Recognition of an archaeal ferredoxin by an antibody Fv

Target ferredoxin: MVIEKKIYRVVYSKEKCISAFTCVAFYGDRWAINNDDNKADLIGGKEESPGIWTTEFTEDELELFYKSAEVCPVFAIEIYEKDSGKKIFPVE

Starting Fv: VH: EVQLVESGGGLVQPGGSLRLSCAASGFTFSDYGIHWVRQAPGKGLEWVASIILYLGATSYADSVKGRFTISADTSKNTAYLQMNSLRAEDTAVYYCARDMNRREGGVIIPLYYLAYWGQGTLVTVSS VL: DIQMTQSPSSLSASVGDRVTITCRASQSIRNYLAWYQQKPGKAPKLLIYSASSLQSGVPSRFSGSRSGTDFTLTISSLQPEDFATYYCQQAVSVFATFGQGTKVEIK

Modelled complex:
């Protein structure tokens, strides 16, 4: 019997952030306010290209990452399933 | 009853400083954002600065950034606006206002509707 | 930054008239829009939040609506106490950007 955790990937487009701070309010362990530019930063994220921040996470964090993305009033935060590339959020 | 009372306005020369106070009552002070909005004589409303205590956030309009500092003393339920390097264009009635929120799963989510306002305090900057 | 364009800048109307004020956002703000009333020498008063929700204690003759980035405040039957300046405000971000205001004068 093998238990396998799914891996997800969050993609944060910082240029889209409008300083609503709802993601920080909901998931403050992974989202922080940057008072220099008044935008959210992804804690533990890496900048894959200018303004595009990503990190991988296991299914244990999916509920909170999903809620933080959903509560953002713009589509600044996207979530993908790593292996399949399936877009989890936003739902189309 | 939610109340907000501004104080500390007055006449000051250009380059001077003032500190405005916003004394709050009737709500849990740390659960809401406090916002300063000003209105120059005969003009519209201009947002100045915000403090969102439960997020640890302070934000400023570009016109005041570097000159004004917003802070709060939760033991006194009071927000402050420290205004330095004042200019004639800072002449206005300064209002403090409290926003709204919603709760979801024990989390406070900000809603930036300015539901309650103080009476305002006049700041005059004249040469 | 989000800009709020309000029209008209002023209007004159009679008691009993239906009055409409519009506000346009420079980008989508979803339904995160507020309307305020301000009488001379007084602080603004919140009328409408979430584009169409009436604040407690506000008369039902006030209503708000949204079509895309266009928002409307309607006073169904203007009363003498409705002489005031009205402001819209985007509430999608901490930067509480206001429209320029609409002065409503009673004939």
């Amino acid at each position: 019997m093998v238990i396998e955790k799914k891996i997800y990937r969050v993609v944060y487009s910082k240029e889209k952030c409008i300083s609503a701070f709802t993601c920080v309010a909901f998931y403050g362990d992974r989202w922080a306010i940057n008072n220099d530019d008044n935008k959210a930063d992804l804690i533990g994220g890496k900048e894959e290209s200018p303004g595009i921040w990503t990190t991988e996470f296991t299914e244990d964090e999916l509920e909170l990452f999903y809620k933080s993305a959903e509560v953002c009033p713009v589509f600044a935060i996207e979530i993908y399933e790593k292996d399949s590339g399936k877009k989890i959020f936003p739902v189309e | 009853e939610v109340q907000l009372v501004e104080s500390g306005g007055g006449l000051v020369q250009p380059g001077g400083s003032l500190r405005l106070s916003c004394a709050a009552s009737g709500f849990t002070f740390s659960d809401y954002g406090i916002h300063w909005v000003r209105q120059a004589p005969g003009k519209g409303l201009e947002w100045v600065a915000s403090i969102i205590l439960y997020l640890g956030a302070t934000s400023y309009a570009d016109s005041v950034k570097g000159r004004f500092t917003i802070s709060a003393d939760t033991s006194k339920n009071t927000a402050y606006l420290q205004m330095n390097s004042l200019r004639a264009e800072d002449t206005a009635v300064y209002y403090c206002a409290r926003d709204m929120n919603r709760r979801e799963g024990g989390v406070i989510i900000p809603l930036y509707y300015l539901a309650y306002w103080g009476q305002g305090t006049l700041v005059t900057v004249s040469s | 930054d989000i800009q709020m364009t309000q029209s008209p800048s002023s209007l004159s109307a009679s008691v009993g008239d239906r009055v409409t004020i519009t506000c346009r956002a420079s980008q989508s703000i979803r339904n995160y829009l507020a309307w305020y009333q301000q009488k001379p020498g007084k602080a603004p008063k919140l009328l409408i939040y979430s584009a169409s929700s009436l604040q407690s204690g506000v008369p039902s003759r006030f209503s708000g609506s949204r079509s895309g980035t266009d928002f409307t405040l309607t006073i169904s039957s203007l009363q003498p106490e409705d002489f005031a300046t009205y402001y819209c405000q985007q509430a999608v971000s901490v930067f509480a950007t206001f429209g320029q205001g609409t002065k409503v004068e009673i004939k």

The site combines the target's Ile18–Phe21 loop, the helix bearing Thr22, Ala25 and Phe26, the stretch from Ile33 to Asn38, and Pro73. Heavy CDR-H3 lies along the helix, CDR-H2 beside it, and the light chain meets the Ile18 loop and Pro73. Residues marked heavy or light belong to the antibody, numbered sequentially along each chain; all others are the target's. Every structure and outcome here is computed, and none is confirmed by experiment. The starting Fv is the first running best.

1. Heavy Y112R is predicted to be strongly affinity-reducing. In CDR-H3, heavy Tyr112 rests against Ala20 and hydrogen-bonds to its backbone. With arginine, no reliable complex emerges, suggesting that a flexible, charged chain cannot replace a ring that both packs and positions a hydroxyl. Tyrosine stays.

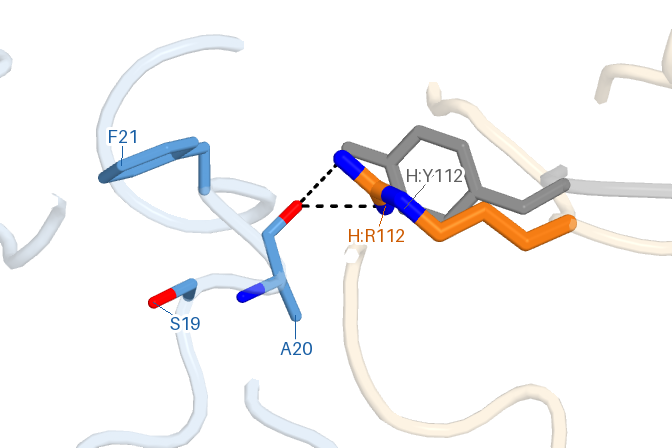
Heavy Y112R near target Ser19, Ala20 and Phe21, with the old side chain gray, the new one orange and target residues blue. Each close-up shows one of several predicted models, with close polar atoms joined by dashes; some don't hold up in repeat predictions, and the text doesn't count them.

2. Light R30E, compared with the running best, is modelled as about equivalent. Light Arg30 in CDR-L1 lies against Pro73 and donates a hydrogen bond to its backbone. Glutamate keeps only the packing, so that bond and the positive charge appear dispensable. The mutation is not kept.

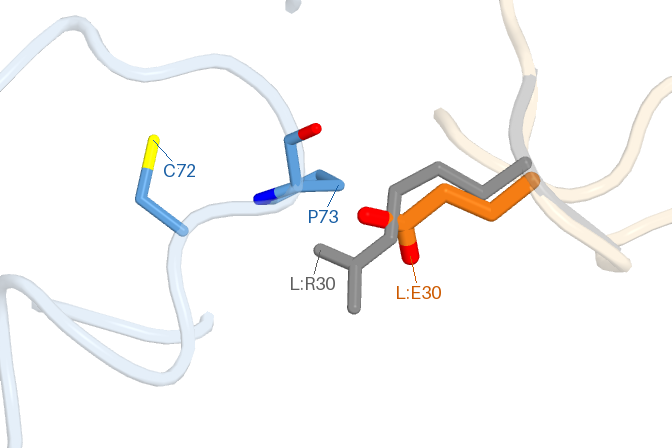
Light R30E beside target Cys72 and Pro73.

3. With heavy V107E + I109G in place, the antibody is expected to bind more loosely. Both original CDR-H3 side chains cover Phe26, and heavy Val107 also covers Ala25. The glutamate finds no lasting contact, the glycine only grazes Thr22, and heavy Glu104 loses both Phe26 and its salt bridge to Lys67. Light Arg30 gains Phe75, but uncovering the hydrophobic helix face probably costs more. The pair is dropped.

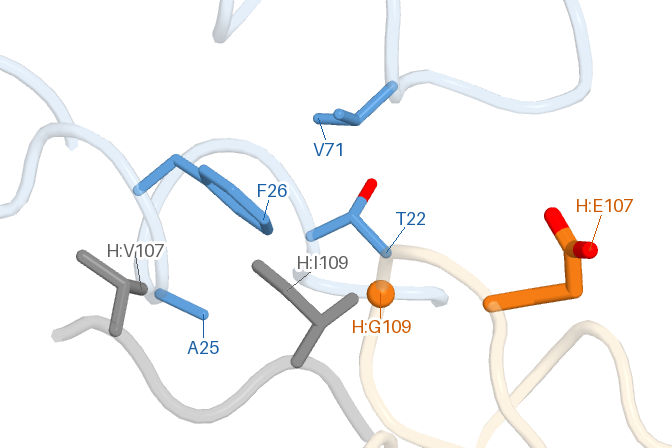
Heavy V107E + I109G with target Thr22, Ala25, Phe26 and Val71.

4. For light F95T, the predicted binding verdict is neutral. Light Phe95 in CDR-L3 packs against Ser19 and Asn38, whereas the smaller threonine merely brushes Ile18 and Ser19. A new hydrogen bond from light Ser93 to the Ile18 backbone may offset the lost packing. The running best is unchanged.

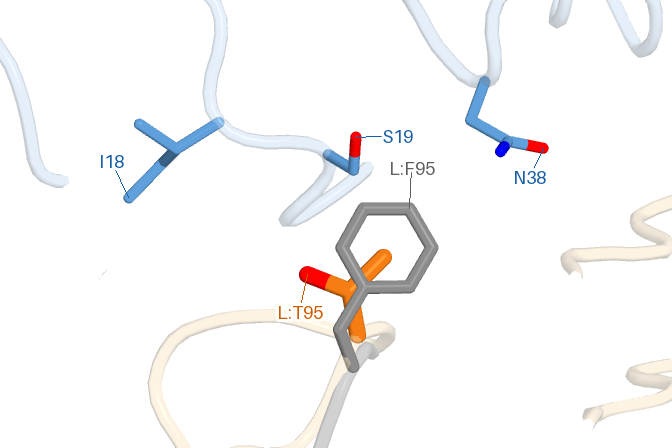
Light F95T among target Ile18, Ser19 and Asn38.

5. Heavy A57I + R102K registers as affinity-reducing in the prediction. Isoleucine in CDR-H2 turns alanine's faint contact with Phe21 and Ile33 into full packing, while lysine in CDR-H3 gives up arginine's slight touch on Val71. The bond from light Ser93 to Ile18 appears again. These contacts do not explain the decline, and neither mutation can be singled out. Both are discarded.

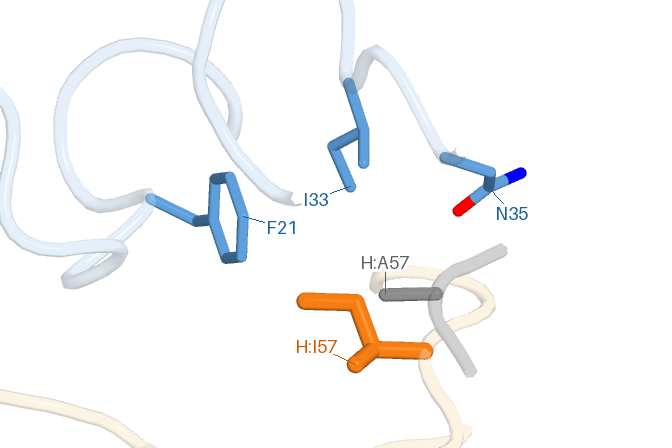
Heavy A57I near target Phe21, Ile33 and Asn35.

6. Heavy G105E is computed to be roughly level with the running best. The CDR-H3 glycine has no stable contact, and glutamate adds a salt bridge to Lys67. An exposed ion pair often barely repays the cost of displacing water, which may apply here. Glycine remains.

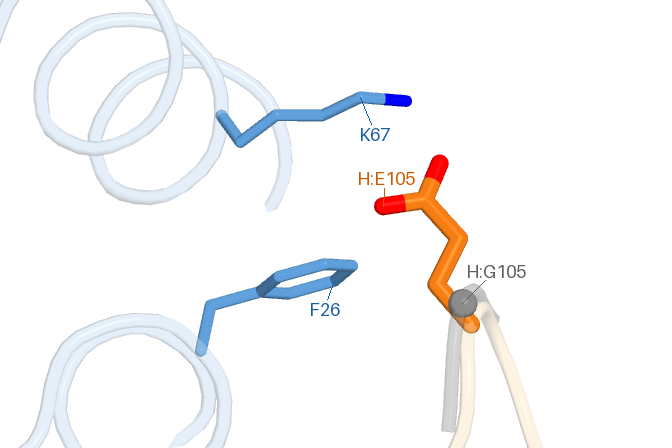
Heavy G105E with target Phe26 and Lys67.

7. Once heavy S59E is introduced, predicted binding is looser. Heavy Ser59 in CDR-H2 skims Phe21 and Asn38; glutamate packs against Phe21 alone. A carboxylate beside an aromatic ring, and near the stretch holding Asp36 and Asp37, is plausibly a poor match. It is not retained.

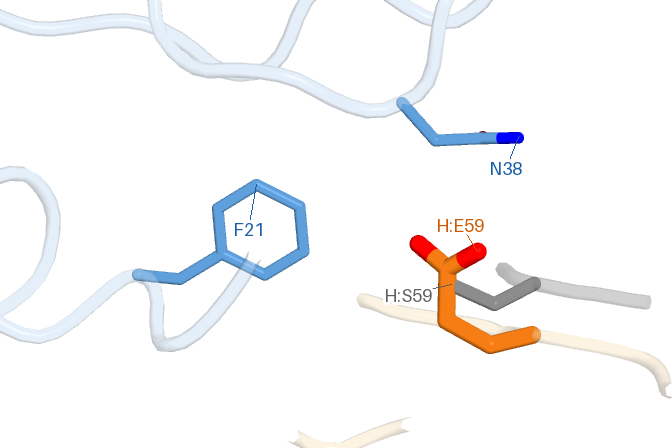
Heavy S59E beside target Phe21 and Asn38.

8. The modelled verdict on heavy L55W + P110V is strongly unfavorable. Originally heavy Leu55 in CDR-H2 sits on Ala25 and heavy Pro110 in CDR-H3 on Thr22. The variant has no dependable docking arrangement. Tryptophan may crowd the helix, or losing proline may loosen the loop; the pair cannot distinguish these possibilities and is set aside.

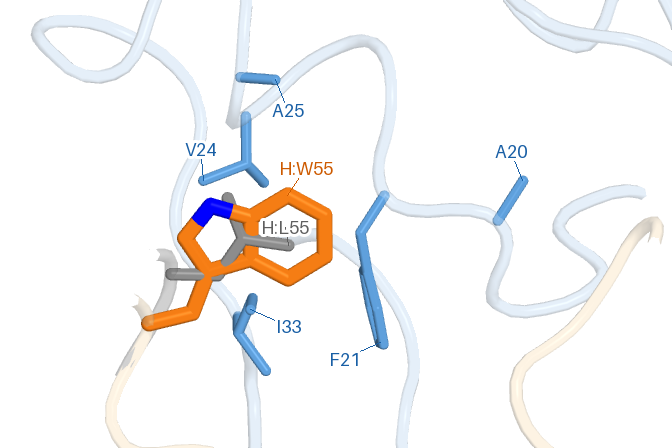
Heavy L55W with target Ala20, Phe21, Val24, Ala25 and Ile33.

9. Heavy P110Y is forecast to reduce affinity sharply. Proline's contact with Thr22 gives way to a complex too uncertain to interpret. Both designs that replace this proline fare badly, consistent with a need for its compact shape or backbone restraint. Proline stays.

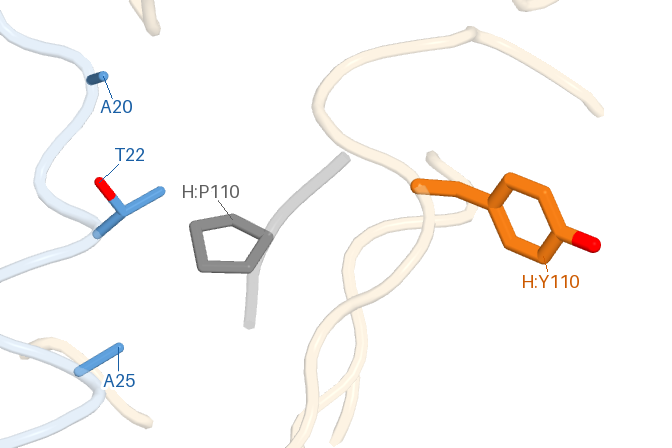
Heavy P110Y laid onto the earlier design's pose, near target Ala20, Thr22 and Ala25.

10. Against the running best, heavy A57F comes out about equal in predicted binding. Phenylalanine packs against Phe21 and Ile33, which alanine hardly reaches, and light Ile2 picks up Ile18. As with isoleucine, filling this space brings no evident benefit. The mutation is left behind.

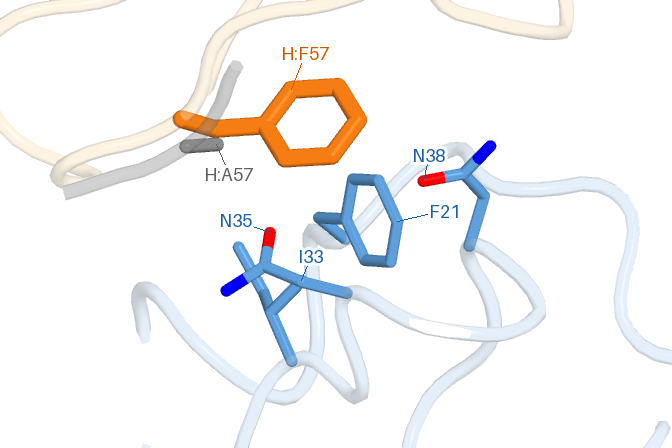
Heavy A57F among target Phe21, Ile33, Asn35 and Asn38.

11. Carrying heavy L55F + V107E, the antibody is predicted to hold the target more loosely. Phenylalanine extends leucine's Ala25 contact to Phe21, Val24 and Ile33. Heavy Ala57 now packs on Ile33, and the backbones of heavy Gly56 and Thr58 hydrogen-bond to Asn35. Glutamate, however, leaves Phe26 and scarcely meets Ala25. V107E is the likelier liability, since it also features in design 3, though it is never tested alone. Neither mutation is kept.

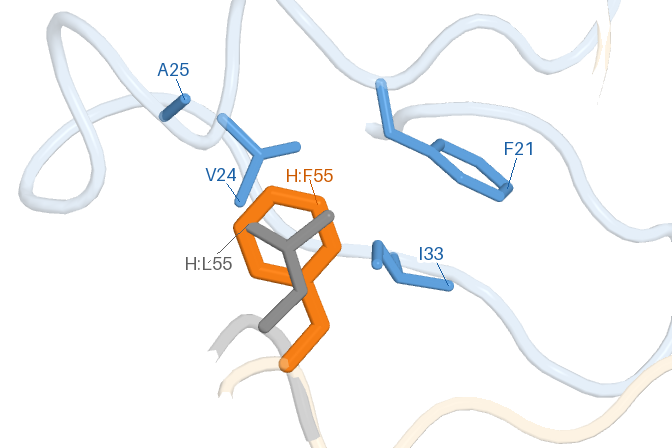
Heavy L55F with target Phe21, Val24, Ala25 and Ile33.

12. For light R30N + V92S, the computed binding verdict is highly unfavorable. Light Arg30 contacts Pro73, and light Val92 in CDR-L3 spans Ile18 and Pro73; the variant cannot be placed with confidence. Because position 30 tolerates glutamate, suspicion falls on the small, polar serine, although asparagine may contribute. The pair is rejected.

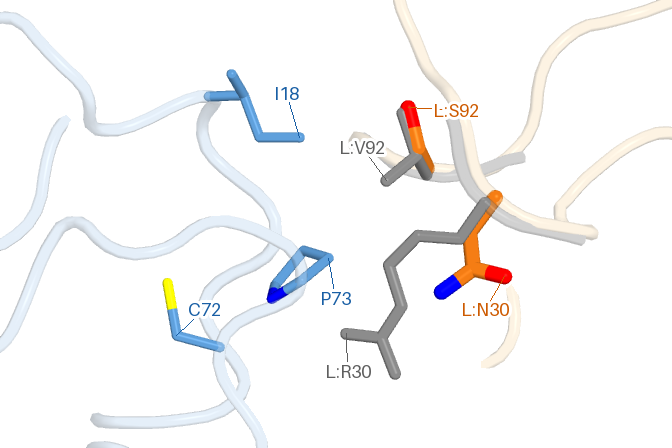
Light R30N + V92S near target Ile18, Cys72 and Pro73.

13. Light V92R is modelled as severely affinity-reducing. Valine's packing against Ile18 and Pro73 again gives way to no trustworthy complex, this time from a single mutation. Together with the serine design, this suggests that the spot needs a compact, nonpolar side chain. Valine stays.

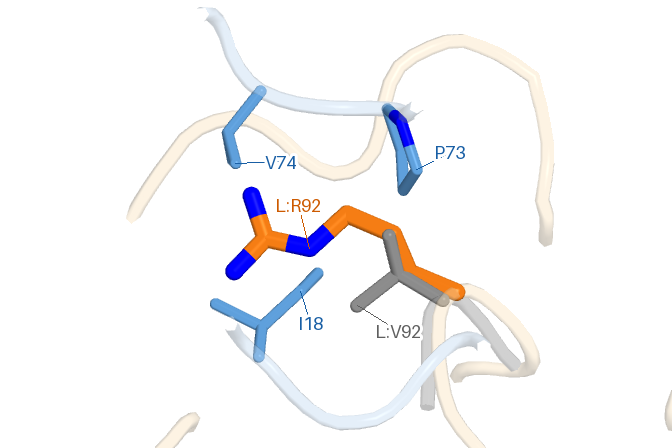
Light V92R beside target Ile18, Pro73 and Val74.

14. Heavy A57G is predicted to bind better than the running best. Alanine grazes Phe21 and Ile33, and glycine only Ile33, but its neighbors gain: heavy Leu55 packs on Ile33, heavy Thr58 hydrogen-bonds to Asn35, and the backbone of framework heavy Tyr60 bonds to Asn38. Glycine's small size or backbone freedom probably lets CDR-H2 settle more favorably than larger residues allow. This becomes the running best.

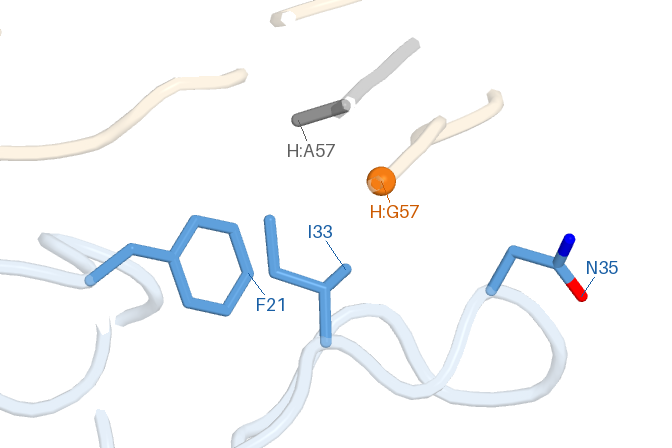
Heavy A57G near target Phe21, Ile33 and Asn35.

15. With heavy I109Y added, the antibody is expected to bind much as before. Tyrosine preserves isoleucine's packing on Phe26 and also reaches Thr22. The helix face evidently accepts a ring without rewarding it, and the running best stands.

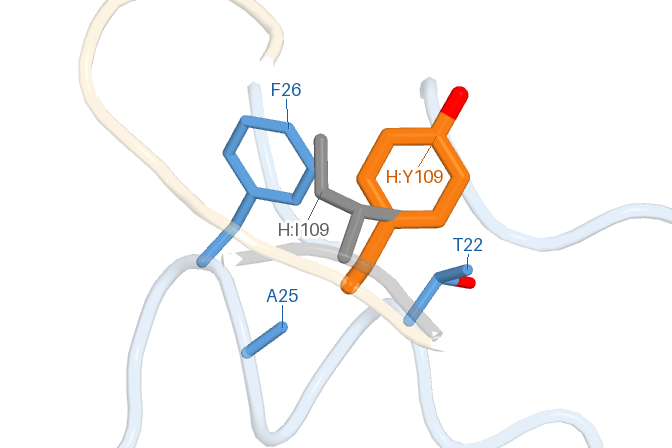
Heavy I109Y with target Thr22, Ala25 and Phe26.

16. For heavy I109Y + light F95M, the predicted verdict is favorable. Tyrosine covers Phe26 as isoleucine does. Light Phe95 packs only on Ser19 in the running best, while methionine reaches Asn38 too, and light Ser93 trades packing on Ser19 for a hydrogen bond to the Ile18 backbone. Since I109Y alone is neutral, the gain probably comes from the flexible methionine or from the combination. Both are carried forward.

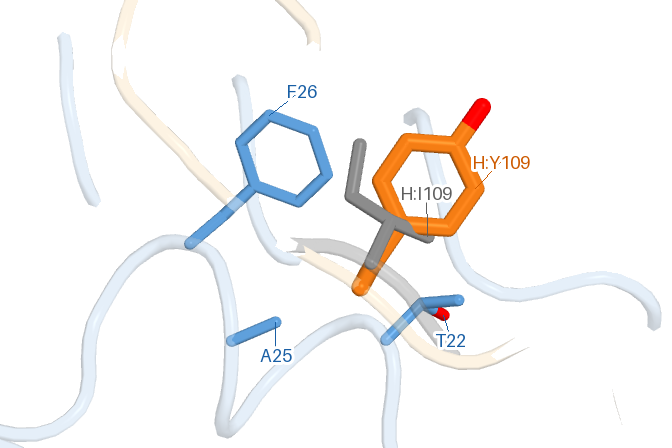
Heavy I109Y, one of the paired mutations, beside target Thr22, Ala25 and Phe26.

17. Heavy S59V is computed to be affinity-enhancing. Serine only skims Phe21, Ile33, Asn35 and Asn38, whereas valine packs against Phe21 and Asn38. Heavy Tyr109 and Pro110 also gain packing on Thr22, and light Val94 on Ser19. A short, nonpolar branch seems to suit the Phe21 ring where the earlier glutamate does not. The mutation is kept.

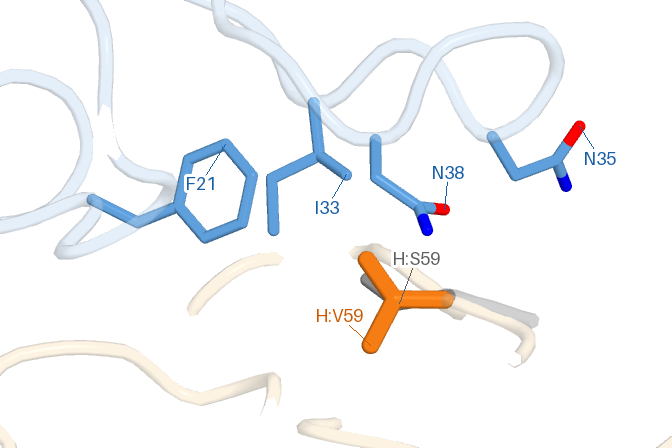
Heavy S59V among target Phe21, Ile33, Asn35 and Asn38.

The best design overall carries heavy A57G + S59V + I109Y and light F95M. Its interface is confidently modelled, and its predicted binding is far better than that of the starting Fv.

Final Fv: VH: EVQLVESGGGLVQPGGSLRLSCAASGFTFSDYGIHWVRQAPGKGLEWVASIILYLGGTVYADSVKGRFTISADTSKNTAYLQMNSLRAEDTAVYYCARDMNRREGGVIYPLYYLAYWGQGTLVTVSS VL: DIQMTQSPSSLSASVGDRVTITCRASQSIRNYLAWYQQKPGKAPKLLIYSASSLQSGVPSRFSGSRSGTDFTLTISSLQPEDFATYYCQQAVSVMATFGQGTKVEIK

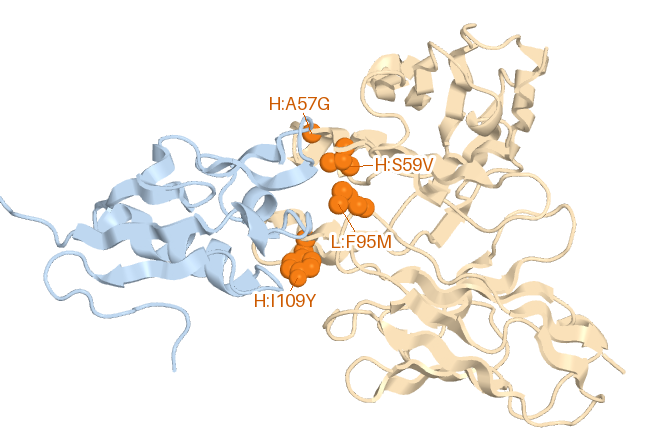
The final complex, with the target pale blue, the antibody pale orange and side chains that differ from the start as orange spheres.

The predictions favor close, largely nonpolar packing supported by hydrogen bonds to the target's backbone. The interface depends most clearly on heavy Tyr112 at Ala20, heavy Pro110 at Thr22, and a compact hydrophobe at light 92 between Ile18 and Pro73. Ala25 and Phe26 are best kept covered, with valine at heavy 107 and isoleucine or tyrosine at heavy 109. Light Ser93 and Val94 hydrogen-bond to the backbone of Ile18 and Ser19. Toward Phe21 and Asn35–Asn38, the preferred set is glycine at heavy 57, valine at heavy 59 and, alongside heavy Tyr109, methionine at light 95.

The same predictions argue against charge at heavy 59, heavy 112, light 92 and probably heavy 107, and against replacing heavy Pro110. Extra bulk at heavy 57 and an added salt bridge to Lys67 offer no expected gain, so a new contact does not by itself make a better design.